Q: What is the target, and where does the binder sit?

A: It is a PIN domain-containing protein from Paenibacillaceae. The site combines hydrophobic helix surfaces with loops and several arginines. All structures and binding effects here come from computational prediction, not measurement.

Q: Here is the target: MTRNHSGYLFDSNIVIAILDNDHAAVKLVRQAQEEQRRIFFSTITECEVLSGVKHNQFLIAERLFSPRHMIHVDSAVSRKAASMQSEQRSKGRKIKTPDALIIATASTANLVLVSRDSDMNFVTNEYGMTLLKI

And here is the starting 67-residue minibinder: MSEEEAKELISELLELYLELEEMDEKDDEDDEEEFDELYNKFLQAIYKFIEEDLSFDEFIELLKEIR

Predicted complex (target, then binder):
Amino acid sequence: MTRNHSGYLFDSNIVIAILDNDHAAVKLVRQAQEEQRRIFFSTITECEVLSGVKHNQFLIAERLFSPRHMIHVDSAVSRKAASMQSEQRSKGRKIKTPDALIIATASTANLVLVSRDSDMNFVTNEYGMTLLKI
Amino acid sequence: MSEEEAKELISELLELYLELEEMDEKDDEDDEEEFDELYNKFLQAIYKFIEEDLSFDEFIELLKEIR
Repeated sequence: MTRNHSGYLFDSNIVIAILDNDHAAVKLVRQAQEEQRRIFFSTITECEVLSGVKHNQFLIAERLFSPRHMIHVDSAVSRKAASMQSEQRSKGRKIKTPDALIIATASTANLVLVSRDSDMNFVTNEYGMTLLKI
Repeated sequence: MSEEEAKELISELLELYLELEEMDEKDDEDDEEEFDELYNKFLQAIYKFIEEDLSFDEFIELLKEIR
């Protein structure tokens, strides 16, 4: 069994979409499993998802966020996120801090960023990241 | 899917949930490959639930009764 890539980082909107029974999101995650890549989450995503899930979804979300699949925000990620925010602001693009931290996590860990956000194309062109949009 | 197939999927999801929870609570250095296999099965069960438009309500009710 051979892996070509390090894995996927799901942003908050992907996890929320899955928990809301979004078939397009499920199609995406099935594709990830077929490629045998691991799926990871930022602790930022954990915070955003757990704060917003309905009561009947909370226990499912907690199991998805196994500690073994969580990536913490450390100083290196924080500094990279700050650099990205500063650079993009000078170009007229405002990136919210949670998004910048998630983007920086994927960049630092060399993970494929998985997102529904149509405004994320810049990460590929400007930072050489791999983006999987749904 | 039939009602019988849905009950089997709920049971599978419950077993996977509880097994993964127990493994995360243990401090076991050598179970990473086994964990990843079960985690992938858990994700496949979640995907199936969503594809079949099943509600997690019954699963959550059963999980709460056990815990």

Each mutant is compared with the parent sequence, the best design so far. Is the binder mutant Tyr39Met predicted to bind more weakly or more strongly?

A: Far more weakly, by prediction. In helix 2, Tyr39 hydrogen-bonds to the backbone of target Leu64 and rests against Leu64 and His69. Methionine lacks both ring and hydroxyl, which may be why the mutant cannot be placed reliably.

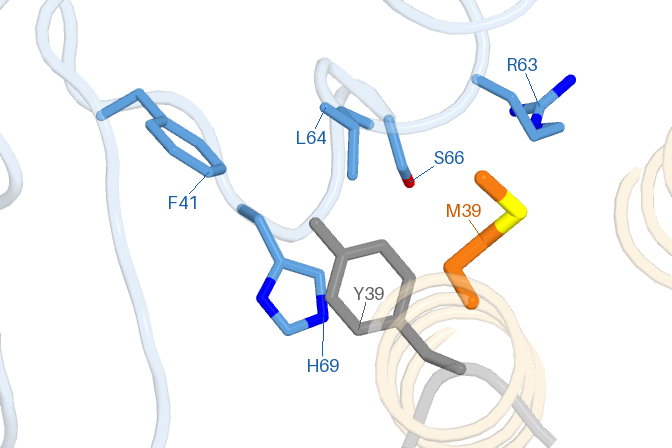
Tyr39Met laid onto the parent pose, with the old side chain gray, the new one orange, and target residues including Leu64 and His69 blue. In every panel, a dashed line is a polar contact in that particular model; the text follows the consensus of the predictions, so the two can differ.

Q: Is weaker binding expected from Phe35Gln/Leu43Tyr?

A: Yes, much weaker binding is predicted. Binder Phe35 lies against target Ser66 and Arg68, while binder Leu43 grazes target Gln33, Ile39 and Leu64. No dependable complex emerges. Losing one ring or crowding in another could be responsible, but the effects cannot be separated.

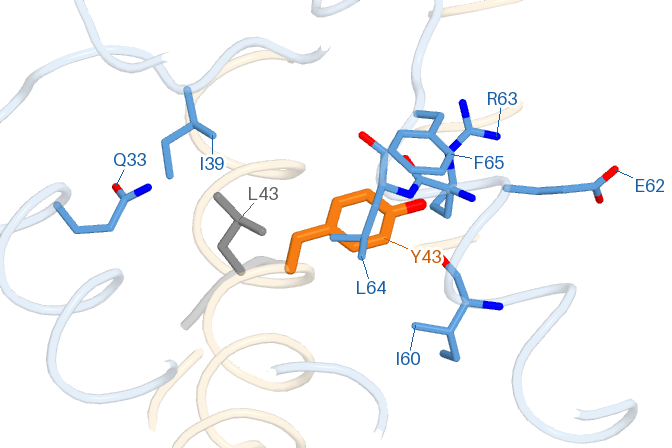
Leu43Tyr laid onto the parent pose, near target Gln33, Ile39 and Leu64.

Q: Relative to the parent sequence, is Glu37Arg modelled as a tighter or looser binder?

A: Tighter, by prediction, and it is carried forward. Neither residue at this helix 2 position steadily touches the target, so contacts do not explain the gain.

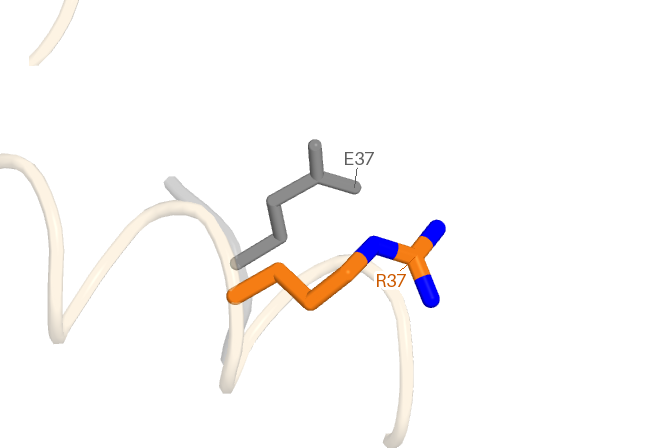
Glu37Arg, with no target residue close enough to draw.

Q: Tighter or looser predicted binding after Ile50Gly/Ile60Asn?

A: Tighter, as modelled, and both join the parent sequence. Binder Ile50 touches target Ile18, Asn21, His23 and Val26, with a backbone hydrogen bond to His23; glycine only brushes Asn21. In helix 3, binder Ile60 touches target Leu59 and Ile60; asparagine keeps the former contact and hydrogen-bonds to the backbone of target Asn56.

Elsewhere, binder Leu13 and Asn40 gain contacts while Gln44, Tyr47 and Glu51 lose some, suggesting that the helices resettle. This mutant alone cannot assign the credit.

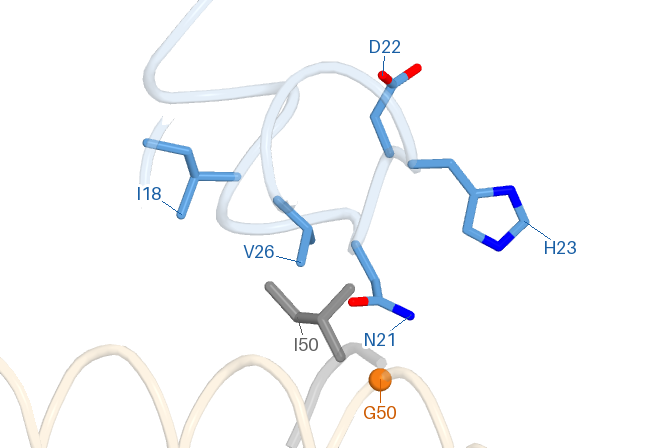
Ile50Gly near target Ile18, Asn21, His23 and Val26.

Q: Is Gln44Gly beneficial, detrimental or neutral?

A: Predicted neutral, so the parent sequence stays. This helix 2 position loses its hydrogen bond to target Gln33, which appears dispensable.

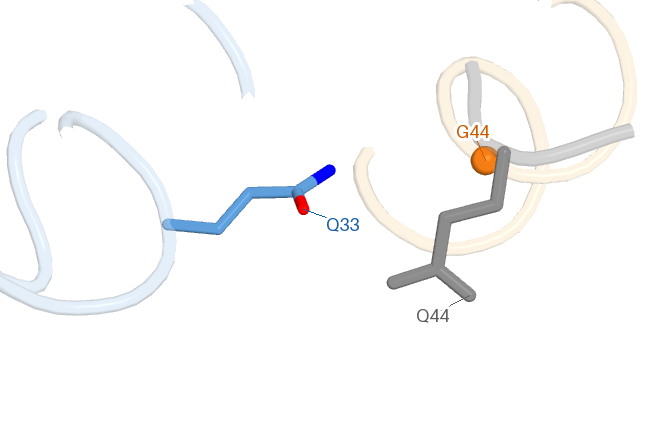
Gln44Gly near target Gln33.

Q: Is the reversion Asn60Ile expected to bind more weakly or more strongly?

A: Probably neither; the predictions are roughly equal, and asparagine stays. Isoleucine touches target Leu59 but gives up the bond to target Asn56. This points to binder Gly50 as the source of the earlier gain.

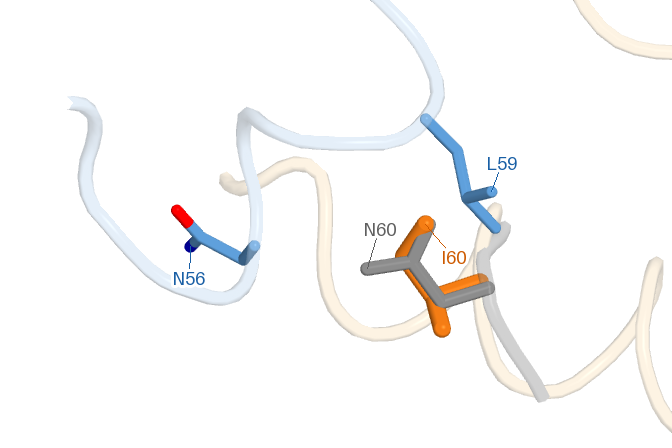
Asn60Ile near target Asn56 and Leu59.

Q: Would one expect Leu43Ala to bind less well?

A: No, comparable binding is expected, and leucine stays. Both side chains touch target Val29, while hydrogen bonds from binder Asn40 and Gln44 rearrange. Bulk seems unnecessary here.

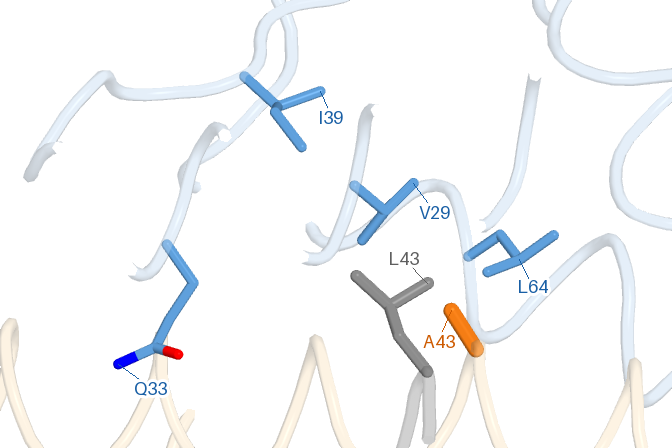
Leu43Ala near target Val29, Gln33, Ile39 and Leu64.

Q: Is Met23Pro modelled as a tighter or looser binder than the parent sequence?

A: Far looser, by prediction. In helix 1, the backbone of Met23 hydrogen-bonds to target Arg68. With proline, the binding arrangement becomes uncertain, perhaps because it distorts the helix beside binder Asp24, a partner of target Arg63 and Arg68.

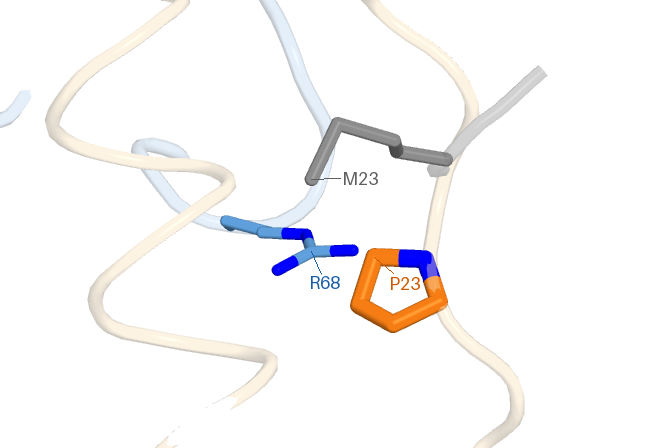
Met23Pro laid onto the parent pose, near target Arg68.

Q: Tighter or looser predicted binding after Glu32Asn?

A: Neither, as modelled, so it is not kept. This helix 2 position trades a salt bridge with target Arg38 for a hydrogen bond to target Arg68. Binder Asp36 also gains a bond to target His69.

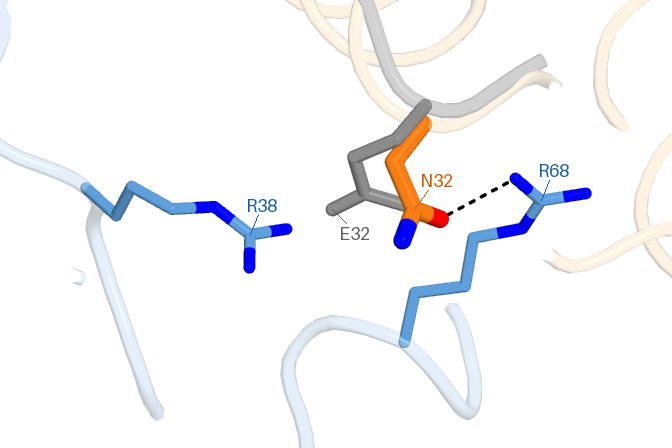
Glu32Asn near target Arg38 and Arg68.

Q: Which describes Leu43Lys: beneficial, detrimental or neutral?

A: Strongly detrimental, by prediction. Leucine sits against target Val29, whereas the mutant finds no convincing placement. Since alanine is tolerated, the likely problem is a long, charged side chain in hydrophobic surroundings.

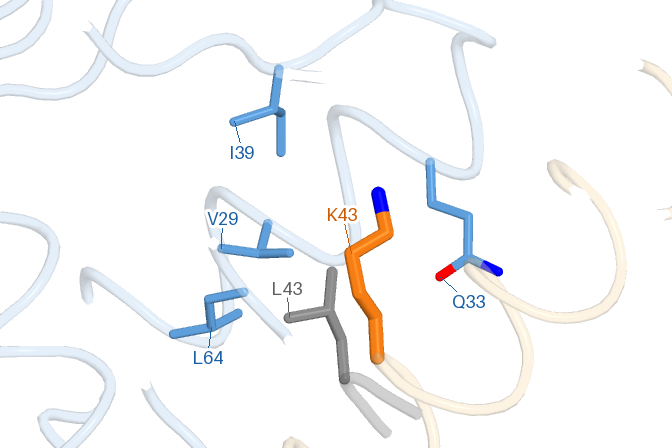
Leu43Lys near target Val29, Gln33, Ile39 and Leu64.

Q: Is Glu32Asn/Phe42Tyr predicted to bind more weakly or more strongly?

A: Probably neither; computed binding is similar, and the parent sequence stands. Binder Asn32 again swaps target Arg38 for Arg68. In helix 2, Phe42 nestles against target Ile60, Arg63 and Leu64; tyrosine keeps the latter two and hydrogen-bonds to the Ile60 backbone. Binder Tyr17 loses its hold on target Leu59, possibly offsetting that bond.

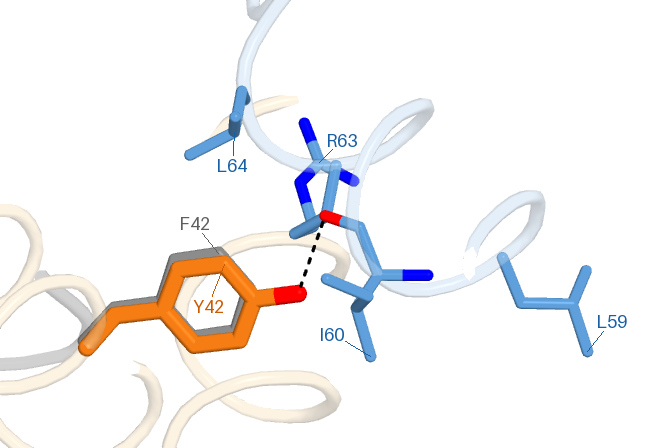
Phe42Tyr near target Leu59, Ile60, Arg63 and Leu64.

Q: Is weaker binding expected from Phe56Trp?

A: No, comparable binding is predicted, and phenylalanine stays. Either ring on helix 3 meets target Asn56, Gln57 and Ile60. Contacts gained by binder Tyr47 may balance losses elsewhere.

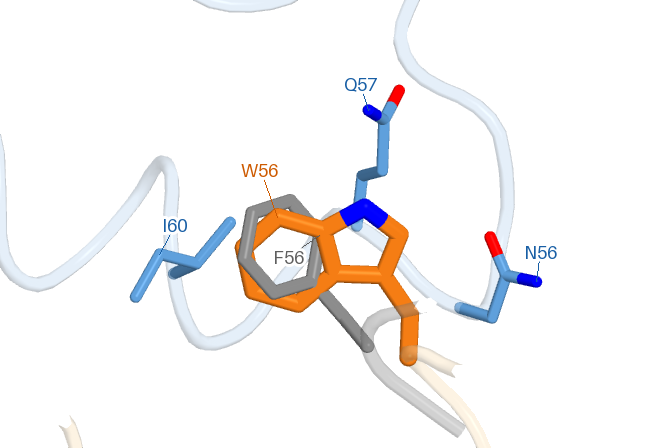
Phe56Trp near target Asn56, Gln57 and Ile60.

Q: Relative to the parent sequence, is Glu32Ala modelled as tighter or looser?

A: Neither; predicted affinity is similar, and glutamate stays. Alanine loses the salt bridge to target Arg38 and only skims target Arg68. That bridge seems optional, perhaps because binder Asp36 also pairs with target Arg38.

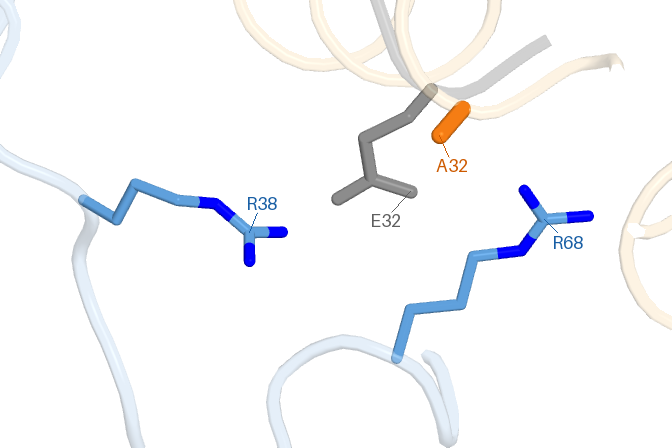
Glu32Ala near target Arg38 and Arg68.

Q: Tighter or looser computed binding after Asp28Tyr?

A: Neither, by prediction, so it is set aside. This loop aspartate scarcely reaches target Arg68, and tyrosine makes no lasting contact, so little seems at stake.

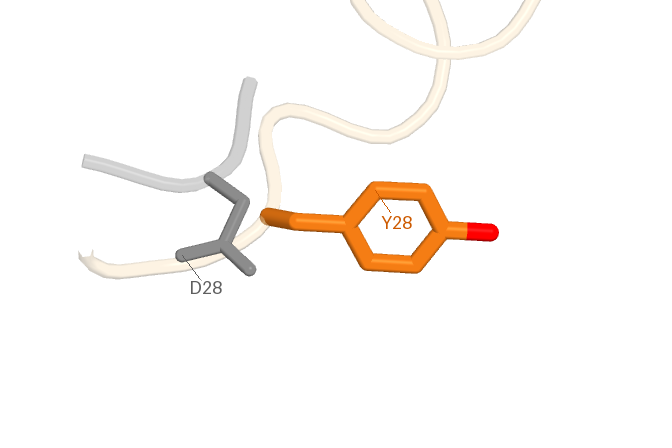
Asp28Tyr, with no target residue close enough to draw.

Q: Is Phe35Arg beneficial, detrimental or neutral?

A: Detrimental, as modelled, and it is dropped. Phenylalanine covers target Ser66 and Arg68. Arginine still touches target Arg68 but brings like charges together, and binder Asp31 loses its salt bridge to that residue. Repulsion is a plausible cause.

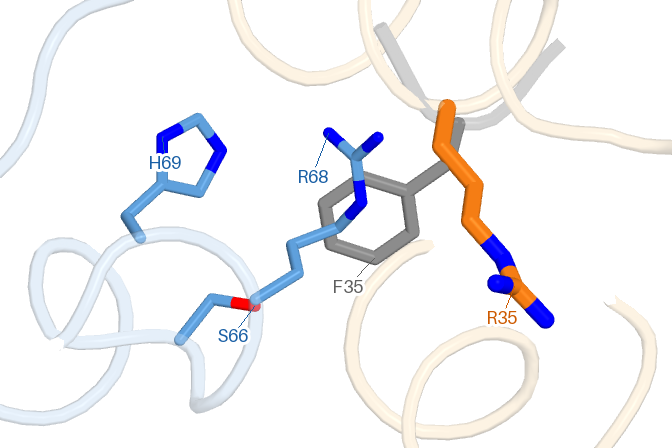
Phe35Arg near target Ser66, Arg68 and His69.

Q: Is Tyr47Leu expected to bind more weakly or more strongly?

A: More strongly, the prediction says, making this the parent sequence. Both side chains on helix 2 meet target Val26, Val29 and Arg30. Binder Gly50 gains a backbone hydrogen bond to target Asn21, while binder Asn60 leaves target Leu59. The smaller leucine may let helix 2 settle closer.

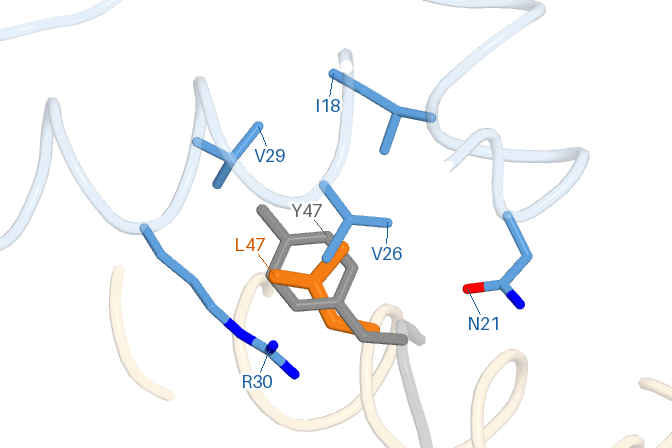
Tyr47Leu near target Asn21, Val26, Val29 and Arg30.

Q: Would one expect Gln44Ser to bind less well?

A: No, comparable binding is expected, and glutamine stays. Serine hydrogen-bonds to target Gln33, which glutamine now only grazes, but binder Asn40 stops packing there. As with glycine, the position seems permissive.

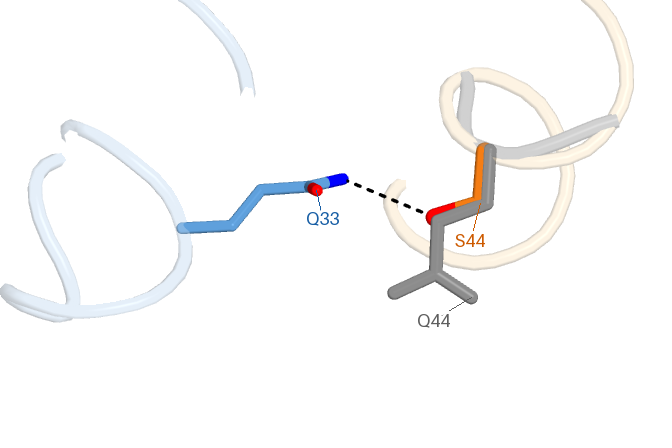
Gln44Ser near target Gln33.

Q: Which design is best overall?

A: Glu37Arg/Tyr47Leu/Ile50Gly/Ile60Asn, with a confidently modelled interface and far better predicted binding than the start.

Its sequence is: MSEEEAKELISELLELYLELEEMDEKDDEDDEEEFDRLYNKFLQAILKFGEEDLSFDEFNELLKEIR

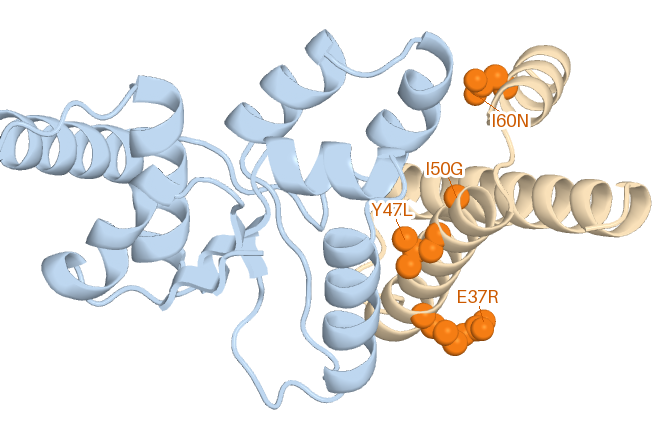
The final complex, with the target pale blue, the binder pale orange, and side chains that differ from the start as orange spheres.

Q: What does this target want from a binder?

A: The predictions favor a hydrophobic center: binder Tyr17, Tyr39, Phe42, Ile46, Phe56 and Phe59 cover target Leu59, Ile60 and Leu64. Tyr39 appears especially important, while positions 42 and 56 accept another aromatic ring. Alongside, binder Asp24, Asp31 and Asp36 pair with target Arg38, Arg63 and Arg68, although no mutant tests these acids, and binder Phe35 offers target Arg68 an uncharged ring.

Near target Asn21 and Val26, the predictions favor leucine at binder position 47 and, apparently, glycine at 50. Binder Arg37 helps for reasons unclear, and positions 28, 32, 44 and 60 tolerate the changes tried. Binder position 43 seems best kept nonpolar and modest in size. The predictions argue against lysine there, proline at 23, arginine at 35 and methionine at 39.